# Shaping a minibinder for an SRPBCC domain protein

The binder covers an exposed strand and a neighboring helical surface on its target, an SRPBCC domain-containing protein from Anaerolineae.

Target sequence: MTNLTKDPAIYLELKRTYPVPRERVFRAWTDPAQLKKWFAVAEGFSTPIAEVDLKVGGRYRIGMQAPDSDEVMVAGGVYREISQSDRLVFTWQWESPSADEPVTLVTVEFHERNNATEVILKHERFTNIAQRDKHGEGWIGCMNNLERLLIA

Starting binder, 64 residues: MYEELLEKRIRKLIKMKRKLAEELGLKIDVEIKKDYVRIKISDENGNYEMTFVMSKEELLKEGQ

The binder's third strand pairs with the target's strand through backbone hydrogen bonds, while its helices reach target I129, D133 and I140. All structures and outcomes here come from computation, not experiment.

Each variant is built on the running best, initially the starting design. Residues belong to the binder unless marked as the target's.

## 1. L20->F, F52->N, Q64->N

Problem: True or false: these substitutions would cost the binder some predicted binding.

Solution: True, much is lost. Strand residue 52 gives up target L12, though it gains a hydrogen bond to target R132. F20 additionally reaches target E137, and N64 hydrogen-bonds to the backbone of target I129. These additions may not make up for the missing ring at 52.

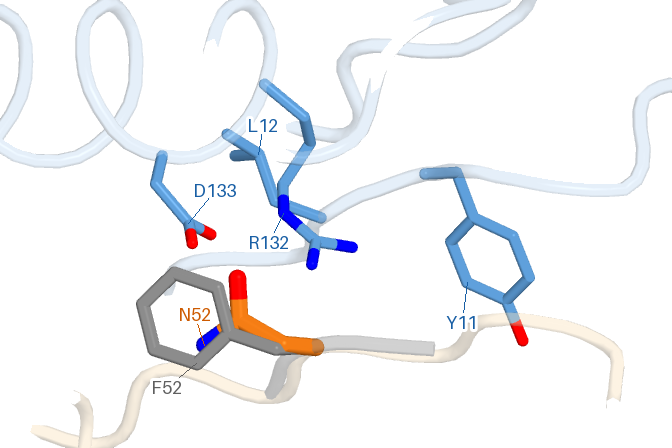
F52->N beside target Y11, L12, R132 and D133, with the old side chain gray, the new one orange and target residues blue. Throughout, dashed lines are the polar contacts of just the one model drawn; the discussion ignores those that don't recur across predictions.

## 2. L13->F, Y48->F, V53->L

Problem: How does predicted affinity change with these substitutions?

Solution: It falls sharply. F48 adds target L14, L53 adds target P8, and F13 only grazes target R132. Meanwhile M50 gains target G136 and F52 loses target L12. These contacts do not explain so large a drop.

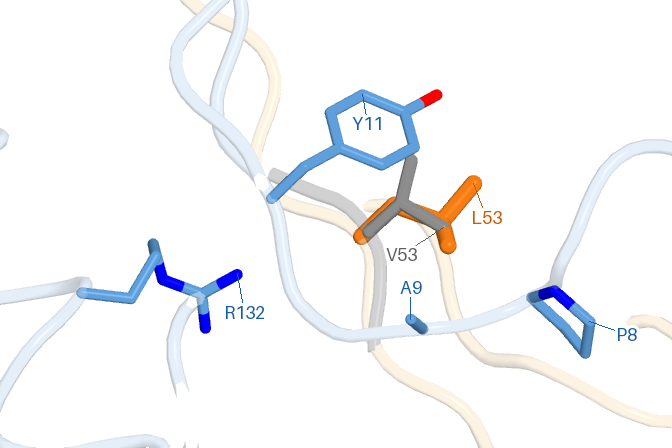
V53->L beside target P8, A9, Y11 and R132.

## 3. F52->E, E57->R, E58->N

Problem: How does this variant stack up against the running best on predicted binding?

Solution: Far behind, with no reliable bound arrangement. Previously F52 lay against target L12 and R132, E58 met target I10, and E57 had no regular partner. Putting a charge beside the target's leucine is one plausible cause.

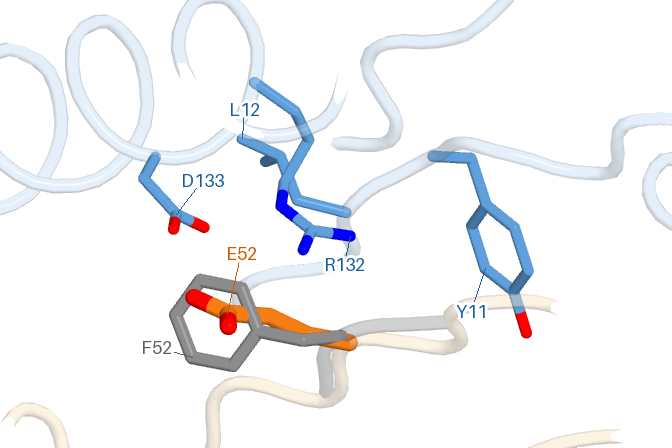
F52->E with target Y11, L12, R132 and D133.

## 4. M50->I

Problem: Is M50->I worth synthesizing if my goal is tighter binding?

Solution: Likely yes: predicted binding improves, and this becomes the running best. The strand residue keeps target L14 and I140 and adds target G136, although F52 loses target L12. Isoleucine's branched, nonpolar side chain favors strands and may fit more snugly between the target's strand and helix.

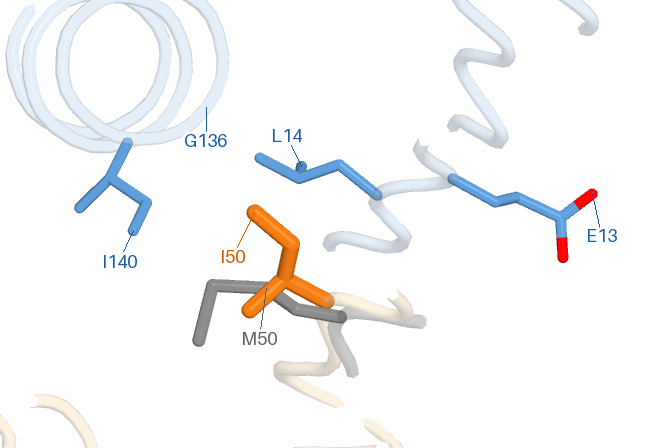
M50->I among target E13, L14, G136 and I140.

## 5. M54->E

Problem: True or false: M54->E would weaken predicted binding.

Solution: False; binding is about the same, and M54 stays. Glutamate still rests on target I129 and adds a salt bridge to target R132. However, K17 now lies near that positive arginine and I50 loses target G136, perhaps cancelling the benefit.

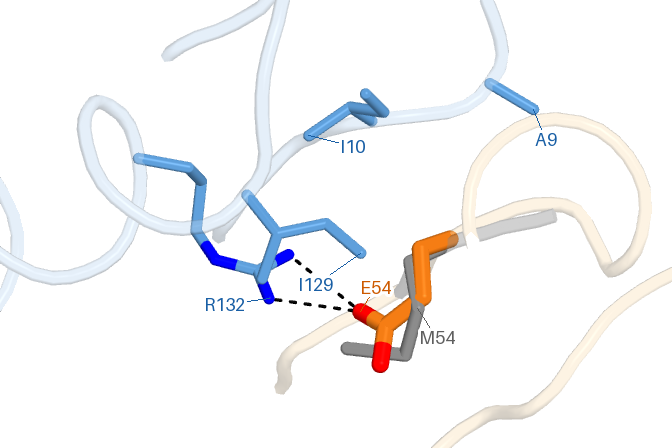
M54->E near target A9, I10, I129 and R132.

## 6. G46->D, S55->V, Q64->M

Problem: What happens to predicted affinity with these substitutions?

Solution: It falls. At the strand's end, V55 gains contact with target P8 and a backbone hydrogen bond to target A9. In the loops, position 46 still only brushes target K15, and 64 remains unengaged. The contacts leave the decline unexplained.

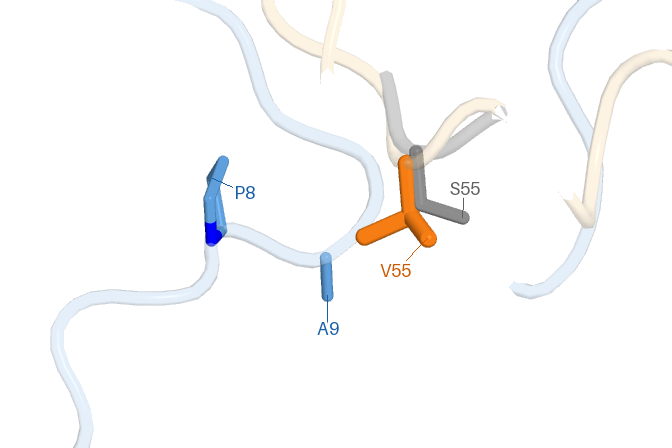
S55->V beside target P8 and A9.

## 7. D35->E, F52->A, Q64->M

Problem: Where does this variant stand against the running best on predicted binding?

Solution: Far behind, without a dependable model of the complex. Of the replaced residues, only F52 had a steady partner, target R132. Removing its ring is therefore the leading suspect, though that change is not tested alone.

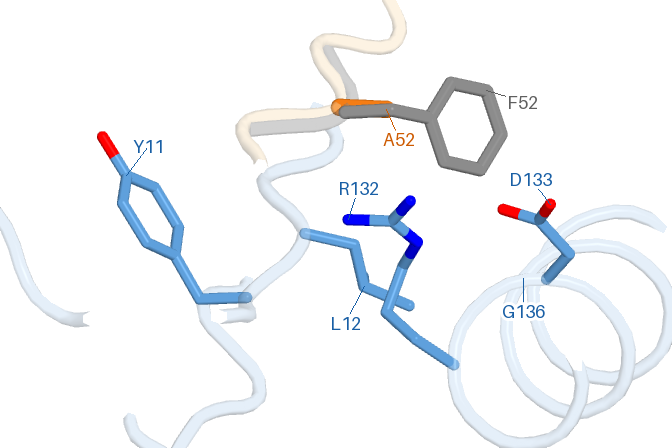
F52->A with target Y11, L12, R132, D133 and G136.

## 8. I50->V, F52->Y, L59->Y

Problem: Is this variant worth making for tighter binding?

Solution: No, it is predicted to bind far worse. The shorter V50 loses target G136, while Y52 adds target L12 and Y59 keeps target I129. Looser packing at 50 or poorly accommodated tyrosine hydroxyls could be responsible.

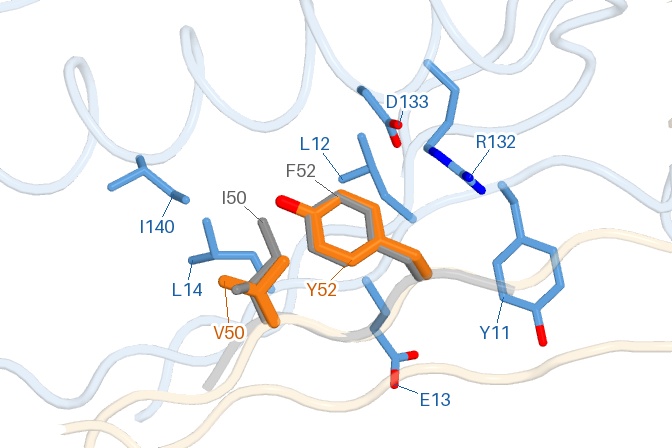
F52->Y and I50->V near target L12, L14, R132 and I140.

## 9. Y36->F, I50->E, E58->H

Problem: True or false: these substitutions would sacrifice predicted binding.

Solution: True, heavily, and the binder cannot be placed with confidence. Before, Y36 had no lasting contact, E58 touched target I10, and I50 nestled against target L14 and I140. Burying glutamate in that last, oily patch is probably costly.

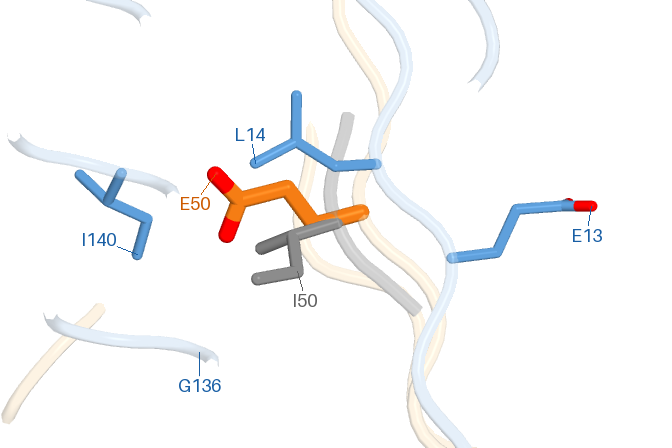
I50->E, laid onto the earlier design's pose, with target E13, L14, G136 and I140.

## 10. Q64->Y

Problem: How does predicted affinity respond to Q64->Y?

Solution: It holds steady, so Q64 stays. Tyrosine lets the previously unengaged last residue lean on target I129, and M54 gains a backbone hydrogen bond to target A9. Pinning down a mobile chain end may cost as much as it earns.

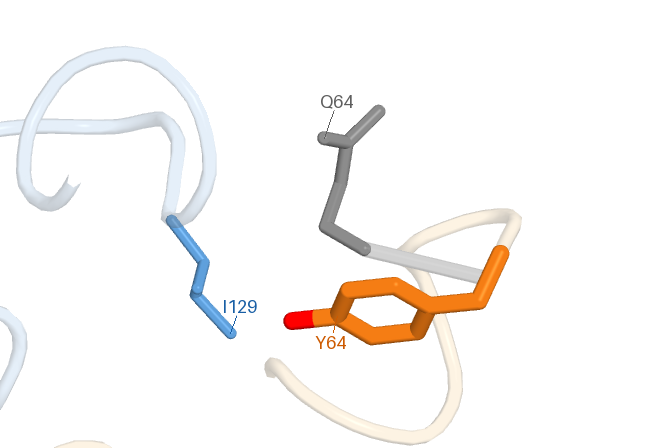
Q64->Y beside target I129, with the old binder laid onto the new pose.

## 11. N47->Q

Problem: How does N47->Q compare with the running best on predicted binding?

Solution: Roughly level, and it is not kept. This loop residue loses a side-chain hydrogen bond with target T17 but retains its backbone bond and packing there, suggesting that the lost bond matters little.

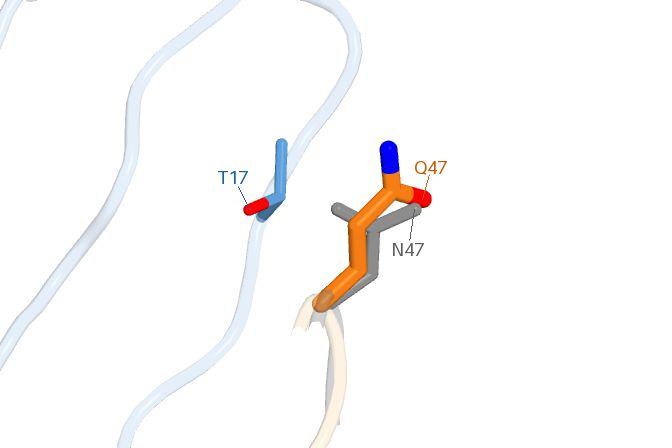
N47->Q beside target T17.

## 12. K17->R, G46->E, Q64->M

Problem: Should I synthesize this variant to get a tighter binder?

Solution: No, expected binding is far worse, and its placement is uncertain. In the first helix, K17 had formed a salt bridge with target D133, while the other positions made little contact. Arginine keeps the charge but may sit poorly near target R132; the cause remains unresolved.

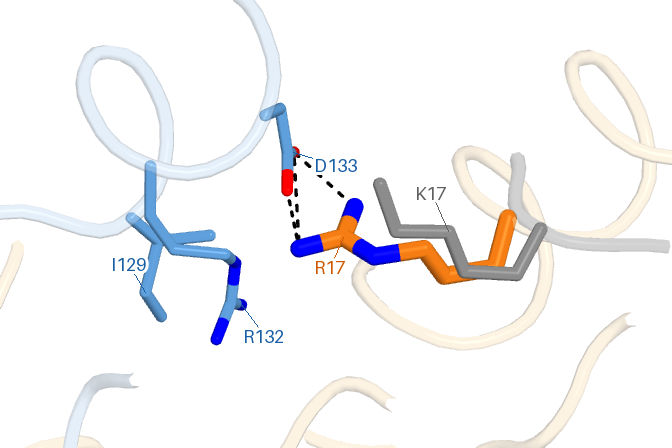
K17->R with target I129, R132 and D133.

## 13. L24->M, E49->V, I50->T

Problem: True or false: these substitutions would reduce predicted binding.

Solution: True, greatly, and no trustworthy complex emerges. Valine cannot reproduce E49's salt bridge to target K15, threonine brings a hydroxyl to the nonpolar patch at target L14, and methionine replaces a leucine that met target I140. Any of these could contribute.

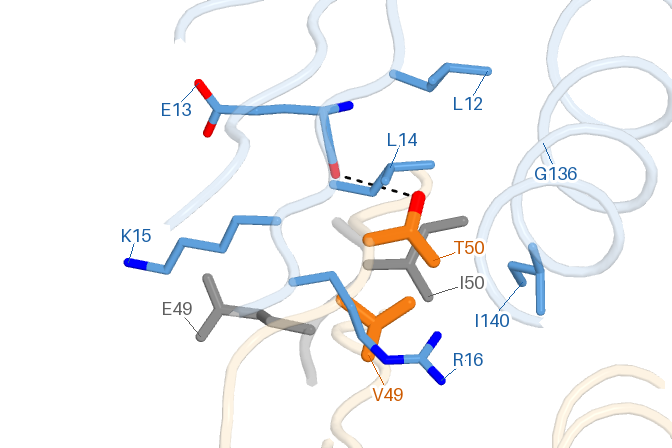
I50->T and E49->V with target L14, K15, G136 and I140.

## 14. L20->V, M54->L, Q64->R

Problem: What do these substitutions do to predicted affinity?

Solution: It drops steeply, leaving the binding position unclear. L20 had skimmed target I140, M54 had rested on target I129, and Q64 lacked a stable partner. Valine may unsettle the first helix, but the old contacts offer no clear explanation.

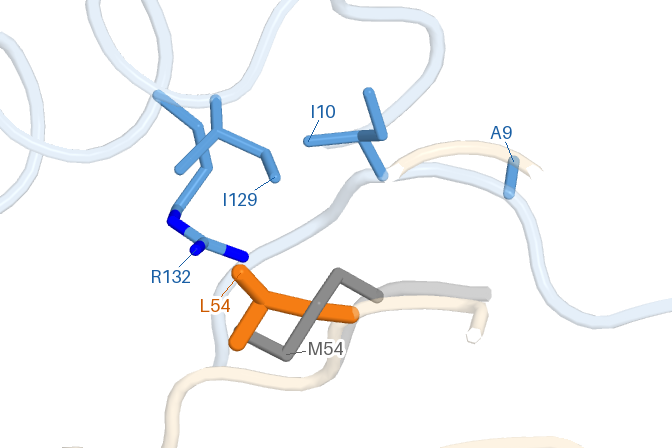
M54->L with target A9, I10, I129 and R132.

## 15. Y48->E

Problem: How does Y48->E stack up against the running best on predicted binding?

Solution: About even, so Y48 remains. Both side chains lie along target R16, and glutamate adds a salt bridge to it. Competition from water may leave that charge pair worth no more than the ring's packing.

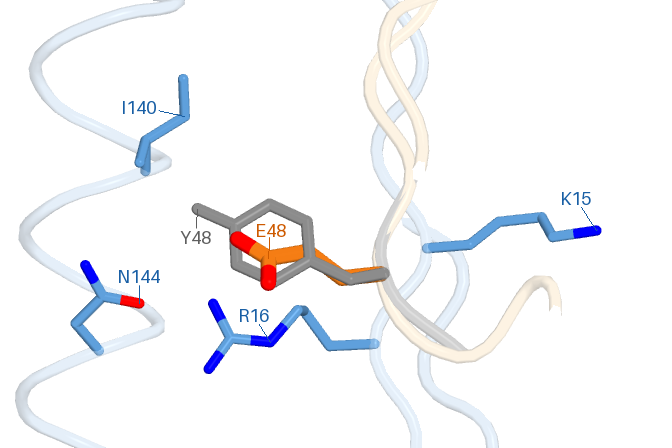
Y48->E near target K15, R16, I140 and N144.

## 16. N47->E

Problem: Is N47->E worth synthesizing for tighter binding?

Solution: Probably not; predicted binding looks unchanged, and N47 stays. Like glutamine, glutamate keeps the backbone bond and packing with target T17 while dropping the side-chain bond. The position appears to tolerate negative charge.

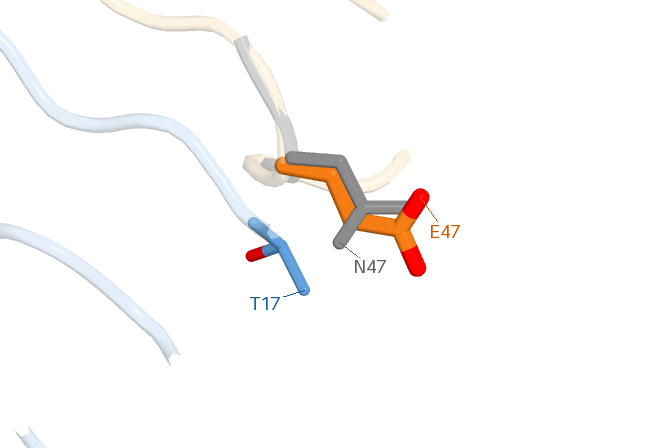
N47->E beside target T17.

## 17. D35->Y, N47->A, V53->I

Problem: True or false: these substitutions would cost some predicted binding.

Solution: True, binding is lost. A47 keeps only the backbone bond to target T17, while Y35 reaches target T5 and I53 preserves valine's contacts. Lost packing at 47 or extra bulk at 53 might account for it.

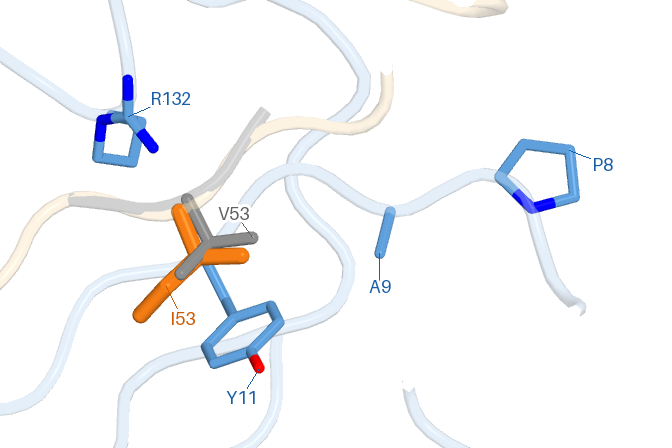
V53->I beside target P8, A9, Y11 and R132.

## 18. V53->D

Problem: How does V53->D change predicted affinity?

Solution: It plunges, and no convincing bound structure remains. Valine had rested against target Y11, with its backbone hydrogen-bonded to target Y11 and R132. Aspartate is charged and a poor strand former, so it likely undermines both packing and pairing.

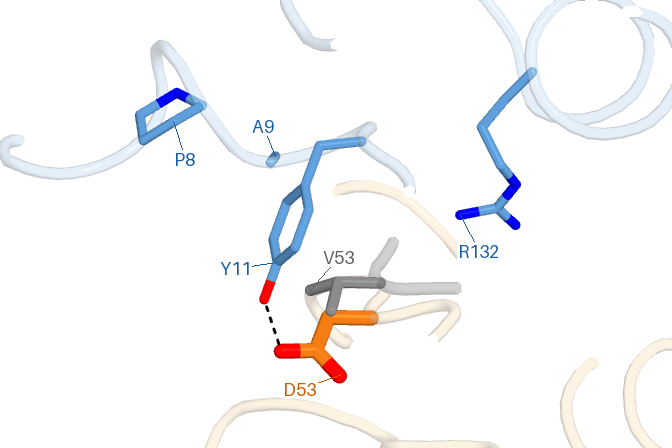
V53->D with target P8, A9, Y11 and R132.

## 19. L13->E, M54->A, E58->A

Problem: How does this variant fare against the running best on predicted binding?

Solution: It comes out ahead and becomes the running best. In the first helix, where L13 had no steady partner, E13 forms a salt bridge with target R132. The alanines at 54 and 58 retain target I129 and I10, respectively. The bridge or the trimmed side chains may outweigh the like charges now close together, E13 near target D133 and K17 near target R132, but no substitution can be credited alone.

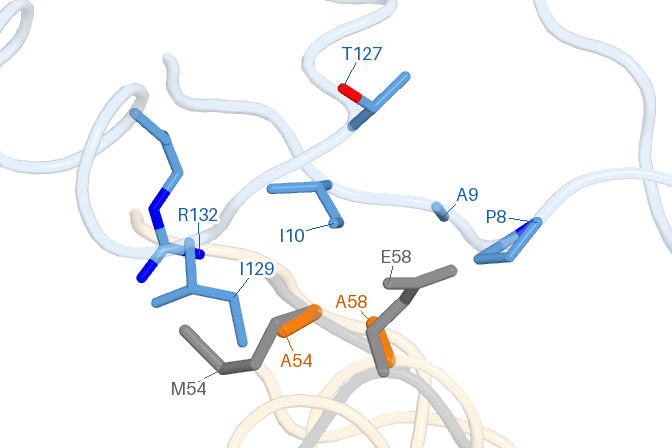
E58->A and M54->A near target P8, I10, I129 and R132.

## The best design

The best design carries L13->E, M50->I, M54->A and E58->A. Its interface is modelled with confidence, and it is predicted to bind far better than the start.

Final sequence: MYEELLEKRIRKEIKMKRKLAEELGLKIDVEIKKDYVRIKISDENGNYEITFVASKEALLKEGQ

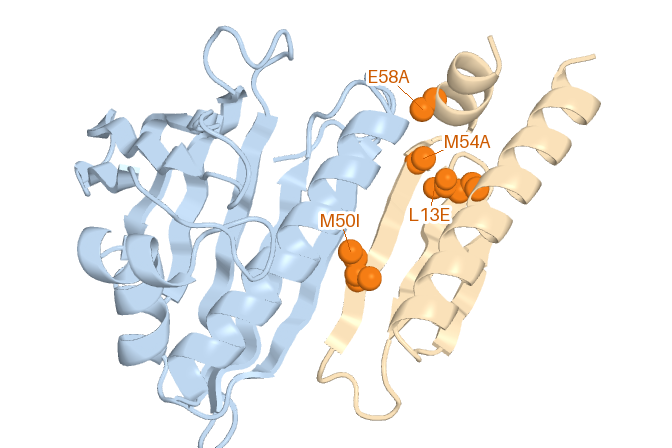
The final complex, with the target pale blue, the binder pale orange and side chains that differ from the start as orange spheres.

## What this target wants

The predictions favor a binder that extends the target's sheet, with backbone bonds from positions 47, 49, 51, 53 and 55 to target T17, K15, E13, Y11 and A9. They prefer isoleucine at 50, against target L14 and I140, and valine at 53, against target Y11. Phenylalanine seems safest at 52: every variant replacing it fares far worse, though always alongside other substitutions.

Around the strand, the favored design sets leucines 20 and 24 on target I140 and L59 on target I129, while alanine suffices at 54 and 58. E13, K17 and E49 complement the charges of target R132, D133 and K15.

The predictions argue against aspartate at 53 and, less directly, against polar or smaller side chains at 50 and 52. Extra contacts alone promise little: new salt bridges at 48 or 54, or a ring at 64, leave expected binding about the same.